# A nanobody against the terminal helices of profilin

A surface made of aromatic rings, helix flanks and a free chain end poses a mixed problem in recognition. A partner has to cover the nonpolar groups while satisfying the hydroxyls and exposed backbone between them. Profilin, an actin-binding protein, offered such a site where the helices at its two ends lay together, and the binder was a 125-residue nanobody.

Target, profilin from Eumetazoa: MSWQTYVDTNLVGTGNVSKAAIIATGNGALWAKSGDFNLSEEEAGNIAKNISNPSSFQAAGAKVEKEKYIFLRAKEDDGPVVYMKKGESGMCIVKCTQCILVGLYNPPIQPGNCNNVVEKLGEYLRNSGY

Starting nanobody: QVQLVETGGGLVQAGGSLRLSCAASGRGAGRLVMAWFRQAPGTEREFVALIDVMRATEYADSVKGRFVISRDNDKNMAYLQMNSLKSEDTAIYYCGATRKVLISNPDDESKYTYWGQGTQVTVSS

Co-folded model of the target and the binder:
Amino acid sequence: MSWQTYVDTNLVGTGNVSKAAIIATGNGALWAKSGDFNLSEEEAGNIAKNISNPSSFQAAGAKVEKEKYIFLRAKEDDGPVVYMKKGESGMCIVKCTQCILVGLYNPPIQPGNCNNVVEKLGEYLRNSGY
Amino acid sequence: QVQLVETGGGLVQAGGSLRLSCAASGRGAGRLVMAWFRQAPGTEREFVALIDVMRATEYADSVKGRFVISRDNDKNMAYLQMNSLKSEDTAIYYCGATRKVLISNPDDESKYTYWGQGTQVTVSS
């Protein structure tokens, strides 16, 4: 099993996530991403730096593919999970123990369907020690 | 405490198909990474296929395109559909399982905590 398989099968391959990445906690080093996801090292690093304190996204948002996403809310008790928006698009960020899942959605994907997919994989990986 | 039982082995002619089943029971049986290995006489046990709890799969190169692994999470079953069988597929097929995510080395037998007794598959010409 590879990290790329989880991205391709369990995230993007569901049809409920437009683009996805798995990055390391701490420094944001790339473990895997969907092929068309232009997540820069700086963007991944900023997500990894801030995810443990989700309120930090309220003031500055986050940039992904050079686009600013605005903070919607967080579930801090679950590890945390952060939801962000850019118009009718958005993203779900799930922190696990050793990695962080980033899933983007664009129309016609419903935000809740993307969130459910990313959180389900995140729960599985976190319970497995990742 | 987890027990694995393989079924579905038998004699089949070359070019034919066979479906193996692995039933998992006991505490934690619903959260297993499940795999098939095989062993012919005088050889080492060889990785065949793996399916994890999230249904991600991996196959040995020798079976890609011919074998399909699947699972039924409600019944804690894993299945191996074997198509286009060849004489070199003759072996005892073992179900192996673990509760750990396997990121690399699925062919490493030491990664699997639980093993079944095996089922014989014989492919005749």

The structures and outcomes described here were all computed, so every statement about binding is a prediction and none is a measurement. Numbering runs sequentially along each chain and follows no antibody scheme.

In the starting model, the nanobody's CDR2 loop met profilin's M1, Y6, N10, K120, L121 and Y124. Its CDR3 loop reached profilin's M1, W3, Y6, Y124, S128 and Y130. Each variant was made from the best design so far, the incumbent, and compared with it. Substitutions always refer to the nanobody.

## V101->Q

V101->Q, in CDR3, scored below the incumbent. The valine had rested against profilin's Y6, Y124, S128 and Y130, whereas the glutamine variant had no reliable predicted pose. A flexible, polar amide was probably a poor occupant of a space lined with tyrosine rings. Valine stayed.

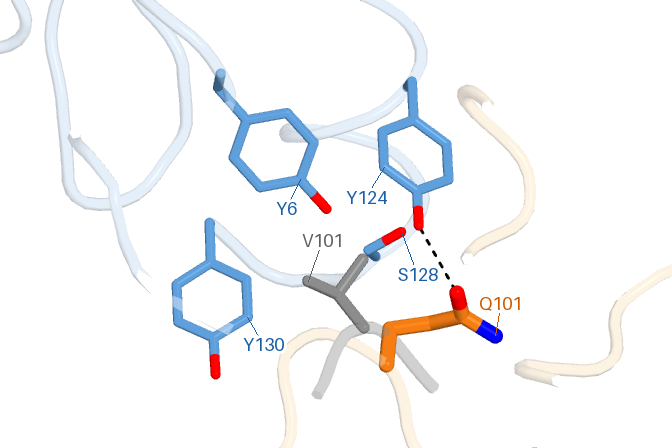
V101->Q is shown with profilin's Y6, Y124, S128 and Y130, the old side chain in gray, the new in orange and the target's residues in blue. Dashes in these pictures mark polar contacts in a single prediction; the text follows the consensus of the predictions, so the two can differ.

## E58->K

The CDR2 substitution E58->K scored about level with the incumbent. Glutamate had hydrogen-bonded to the backbone of profilin's M1, which lysine only grazed. Since both the charge reversal and the lost bond were tolerated, that bond apparently contributed little in this design. The incumbent kept its glutamate.

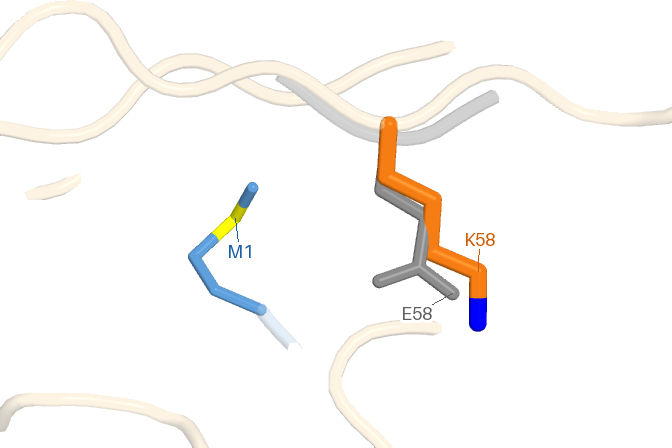
E58->K is shown beside profilin's M1.

## D52->F

With D52->F in CDR2, the design scored below the incumbent. Aspartate had lain against profilin's M1 and Y6 and formed a hydrogen bond with Y6. Phenylalanine could not make that bond and needed more room, which may explain why the variant could not be placed with confidence. It was discarded.

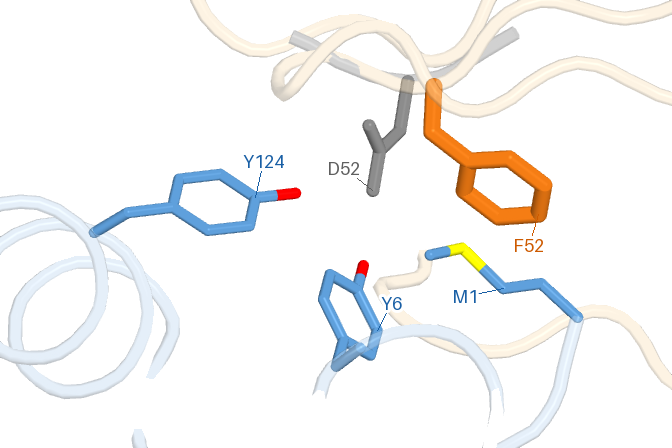
D52->F is shown with profilin's M1, Y6 and Y124.

## S104->P

S104->P scored below the incumbent and was dropped. This CDR3 serine had only brushed profilin's M1, so its contacts did not explain why the proline variant lacked a dependable pose. Proline restricts the backbone and removes an amide hydrogen, and it may have disturbed the adjoining stretch of loop that met the target.

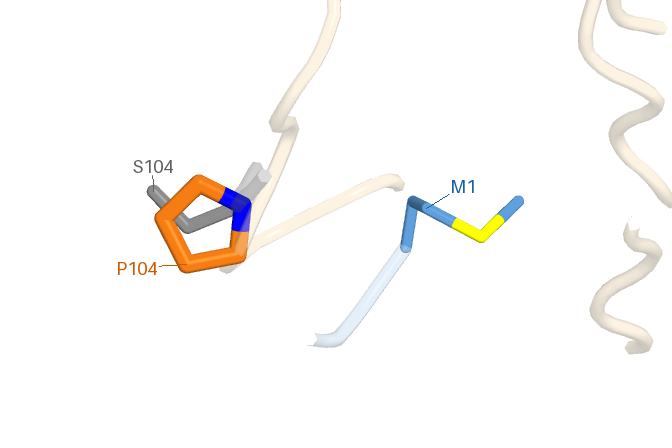
S104->P is shown beside profilin's M1.

## L50->M

Another variant, L50->M in CDR2, scored below the incumbent. Leucine had made only marginal contact with profilin's M1, yet methionine left the docking uncertain. So light a contact offered little explanation, although the branched leucine may have supported its own loop better than a flexible chain could. Leucine was retained.

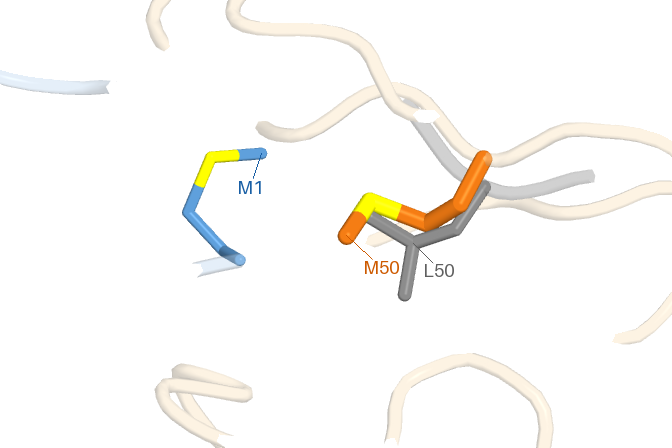
L50->M is shown next to profilin's M1.

## A56->F

A56->F scored far below the incumbent. The methyl group of this CDR2 alanine had fitted against profilin's M1 and Y6, and with phenylalanine no convincing complex emerged. Nonpolar neighbors do not guarantee room for a larger nonpolar group, and the ring probably crowded the target's first helix. The substitution was not kept.

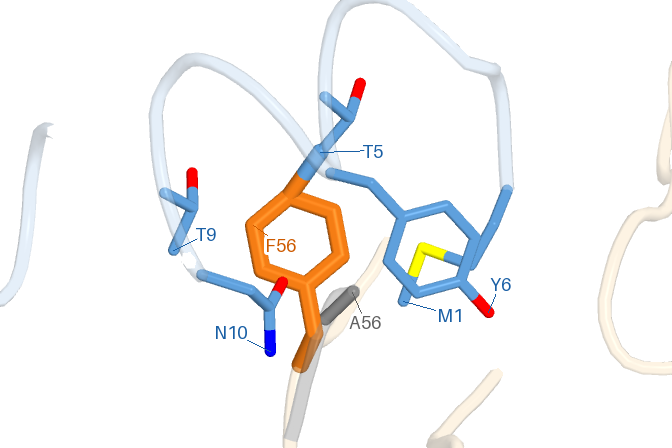
A56->F is shown with profilin's M1, T5, Y6, T9 and N10.

## D52->E

For D52->E, the result was a score far below the incumbent's. Glutamate preserved the charge, but no trustworthy pose replaced the one in which aspartate touched profilin's M1 and bonded to Y6. Together with the phenylalanine result, this suggested a need for a short side chain with a precisely placed acceptor. Aspartate remained.

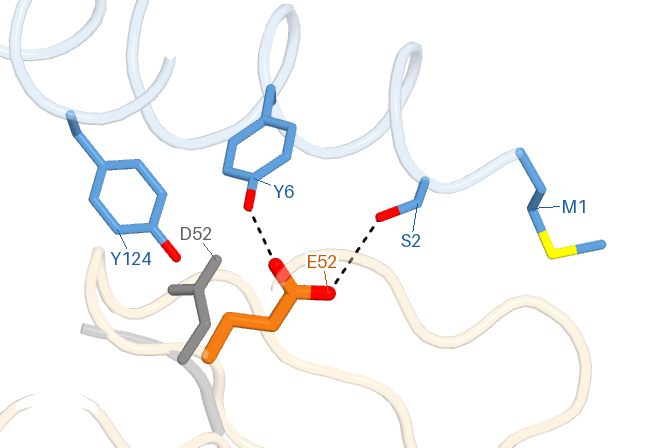
D52->E is shown with profilin's M1, S2, Y6 and Y124.

## I103->R

I103->R, in CDR3, scored well below the incumbent. Isoleucine had leaned on the rings of profilin's W3 and Y130, while the arginine variant found no settled position. Arginine can stack on aromatic rings, but here its length and charge seemed a poor exchange for a compact hydrocarbon. It was rejected.

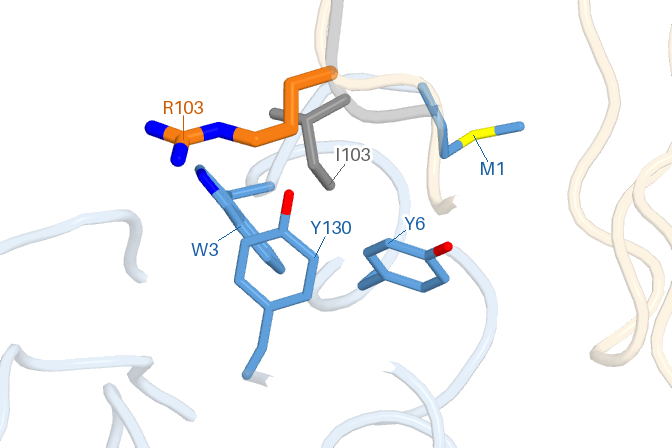
I103->R is shown with profilin's M1, W3, Y6 and Y130.

## L102->T

The CDR3 variant L102->T scored far below the incumbent and was set aside. Leucine's contribution had been a main-chain hydrogen bond with the backbone of profilin's M1. Threonine could in principle have made the same bond, yet its complex was not confidently predicted. The side chain therefore seemed to matter too, perhaps through its nonpolar bulk.

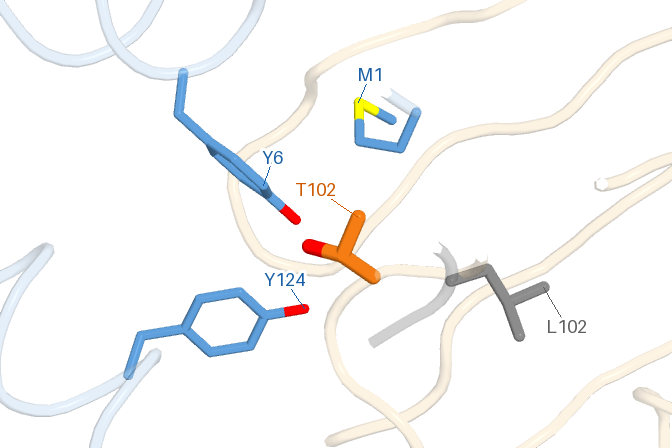
L102->T, laid onto the earlier design's pose, is shown with profilin's M1, Y6 and Y124.

## A56->Y

A56->Y also scored far below the incumbent. Where alanine had nestled against profilin's M1 and Y6, tyrosine gave no credible arrangement. The ring fared badly with or without a hydroxyl, which pointed to size as the likely obstacle. Alanine stayed in place.

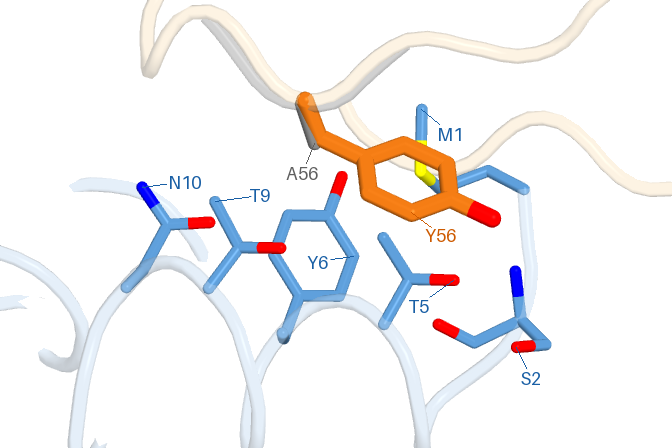
A56->Y, laid onto the earlier design's pose, is shown with profilin's M1, S2, T5, Y6, T9 and N10.

## I103->Y

Introducing I103->Y gave a score far below the incumbent's. Isoleucine's contacts with profilin's W3 and Y130 gave way to an uncertain pose. As both tyrosine and arginine were larger and more polar, a compact aliphatic residue appeared to suit this part of the loop, and isoleucine was kept.

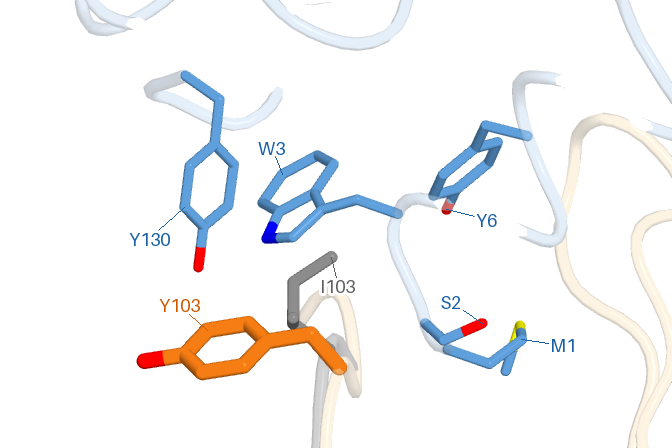
I103->Y is shown with profilin's M1, S2, W3, Y6 and Y130.

## L102->I

L102->I scored above the incumbent and replaced it. Leucine had bonded through its backbone to profilin's M1, whereas isoleucine packed against the target's W3, Y6 and Y130. The flanking nanobody residues changed roles as well. V101 and I103 each gained a main-chain hydrogen bond with M1, while V101 lost contact with Y130 and I103 left both W3 and Y130.

The loop seemed to have shifted so that position 102 faced the rings while its neighbors held the chain end. Threonine also branches at the beta carbon, so branching alone could not explain the gain. Isoleucine's larger, wholly nonpolar surface was probably needed too.

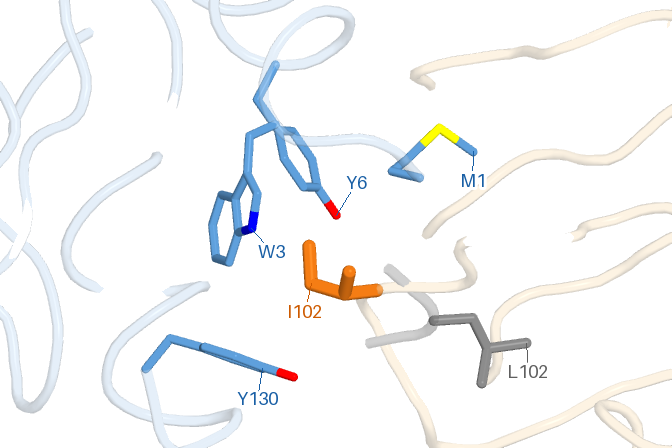
L102->I is shown with profilin's M1, W3, Y6 and Y130.

## V101->I

On this new background, V101->I scored far above the incumbent and was carried forward. Like valine, isoleucine bonded to the backbone of profilin's M1 and packed against Y124 and S128, but it exchanged contact with Y6 for contact with Y130. Its extra carbon plausibly filled the space at the end of the target's last helix more fully. The earlier glutamine result fitted the same preference for branched hydrocarbon.

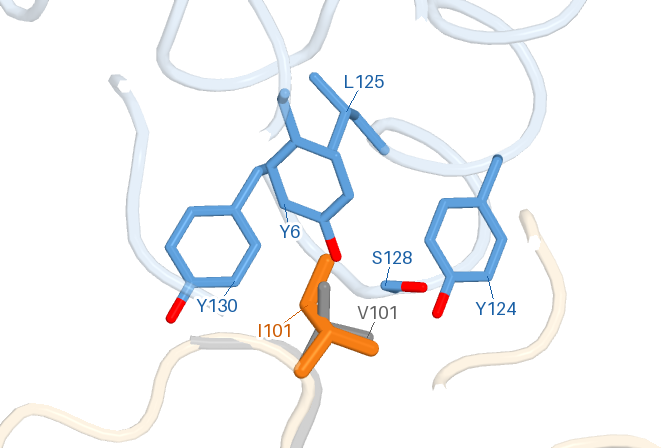
V101->I is shown with profilin's Y6, Y124, L125, S128 and Y130.

## K100->R

K100->R scored much the same as the incumbent. Neither residue at this CDR3 position made lasting contact with profilin, and the positive charge was conserved, so there was little apparent reason for a difference. Lysine was retained.

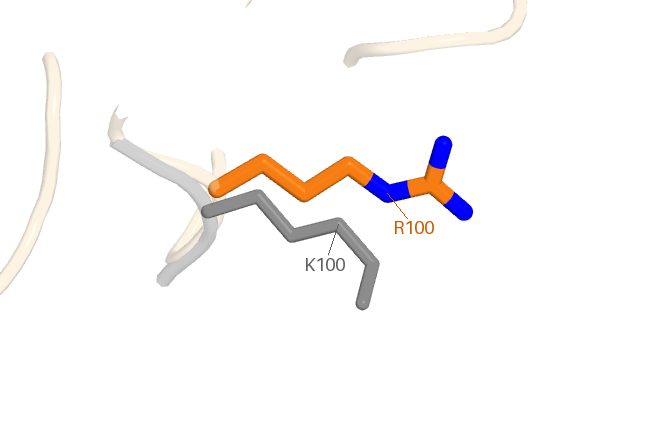
K100->R is shown with no target residue close enough to be drawn.

## T57->A

With T57->A in CDR2, the variant scored above the incumbent and took its place. Threonine and alanine alike only skimmed profilin's M1 and T5, and the new contacts appeared on either side. The nanobody's A56 now packed on the target's Y6, and its E58 packed on T5 and hydrogen-bonded to S2. Removing a branched side chain may have let this segment settle closer to the first helix.

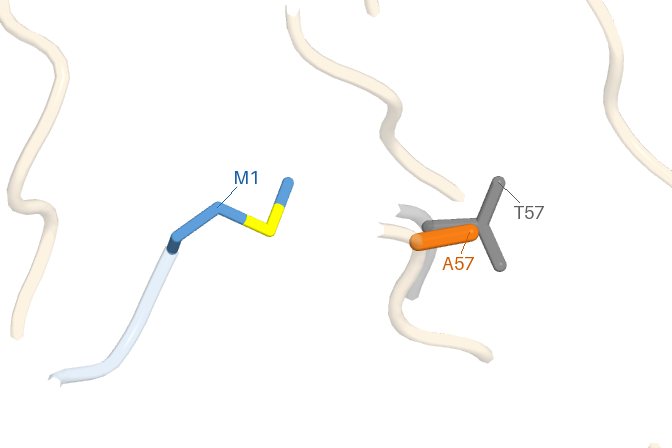
T57->A is shown beside profilin's M1.

## T113->D

T113->D, in CDR3, scored on a par with the incumbent and was not adopted. Neither threonine nor aspartate held any persistent contact with profilin, so the added negative charge presumably lay too far from the interface to matter.

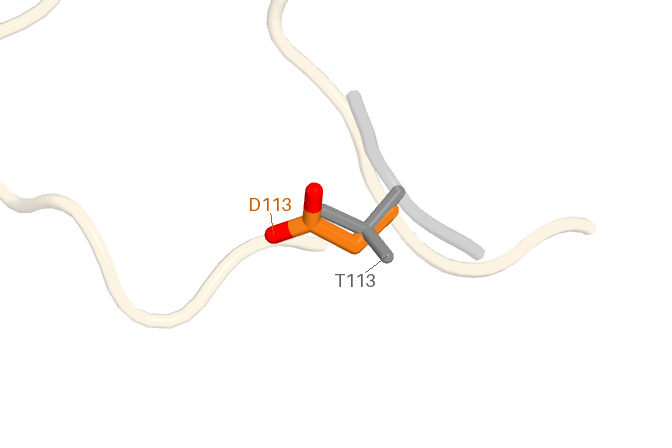
T113->D is shown with no target residue near enough to be drawn.

## The final design

The best design overall carried T57->A/V101->I/L102->I. It scored far above the starting nanobody, and its interface was predicted with confidence.

Final nanobody: QVQLVETGGGLVQAGGSLRLSCAASGRGAGRLVMAWFRQAPGTEREFVALIDVMRAAEYADSVKGRFVISRDNDKNMAYLQMNSLKSEDTAIYYCGATRKIIISNPDDESKYTYWGQGTQVTVSS

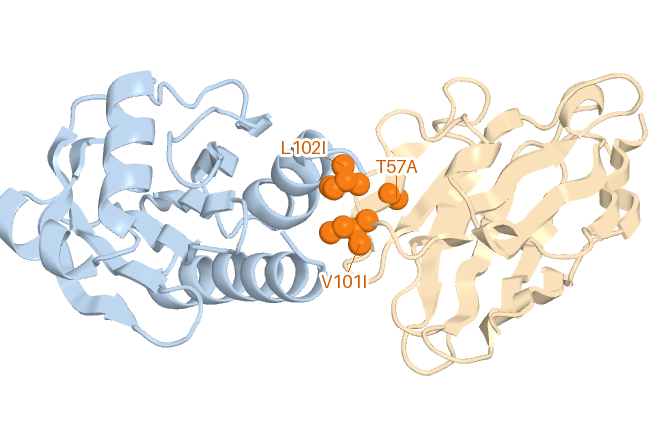
The whole final complex is shown with profilin in pale blue, the nanobody in pale orange and the side chains that differ from the start as orange spheres.

## What this site asks of a binder

In CDR3, the predictions favored branched hydrocarbon against profilin's aromatic rings. The nanobody's I101 covered the target's Y124, S128 and Y130, and I102 covered W3, Y6 and Y130. The backbones of I101 and I103 held profilin's M1.

In CDR2, they favored a short aspartate at 52 to bond with the target's Y6, and alanine at 56 and 57. The nanobody's L50 rested on M1, and E58 bonded to S2 and T5, although lysine had been tolerated at 58 earlier. V53 and M54, which were never varied, covered profilin's Y124, with M54 also touching K120 and bonding to N10 through its backbone.

The predictions disfavored polar replacements at nanobody positions 101 to 103, rings at 52, 56 or 103, and proline at 104. Even the conservative glutamate at 52 and methionine at 50 were disfavored. Overall, they favored compact nonpolar side chains on the target's rings, with small residues and well-placed hydrogen bonds along the start of its chain.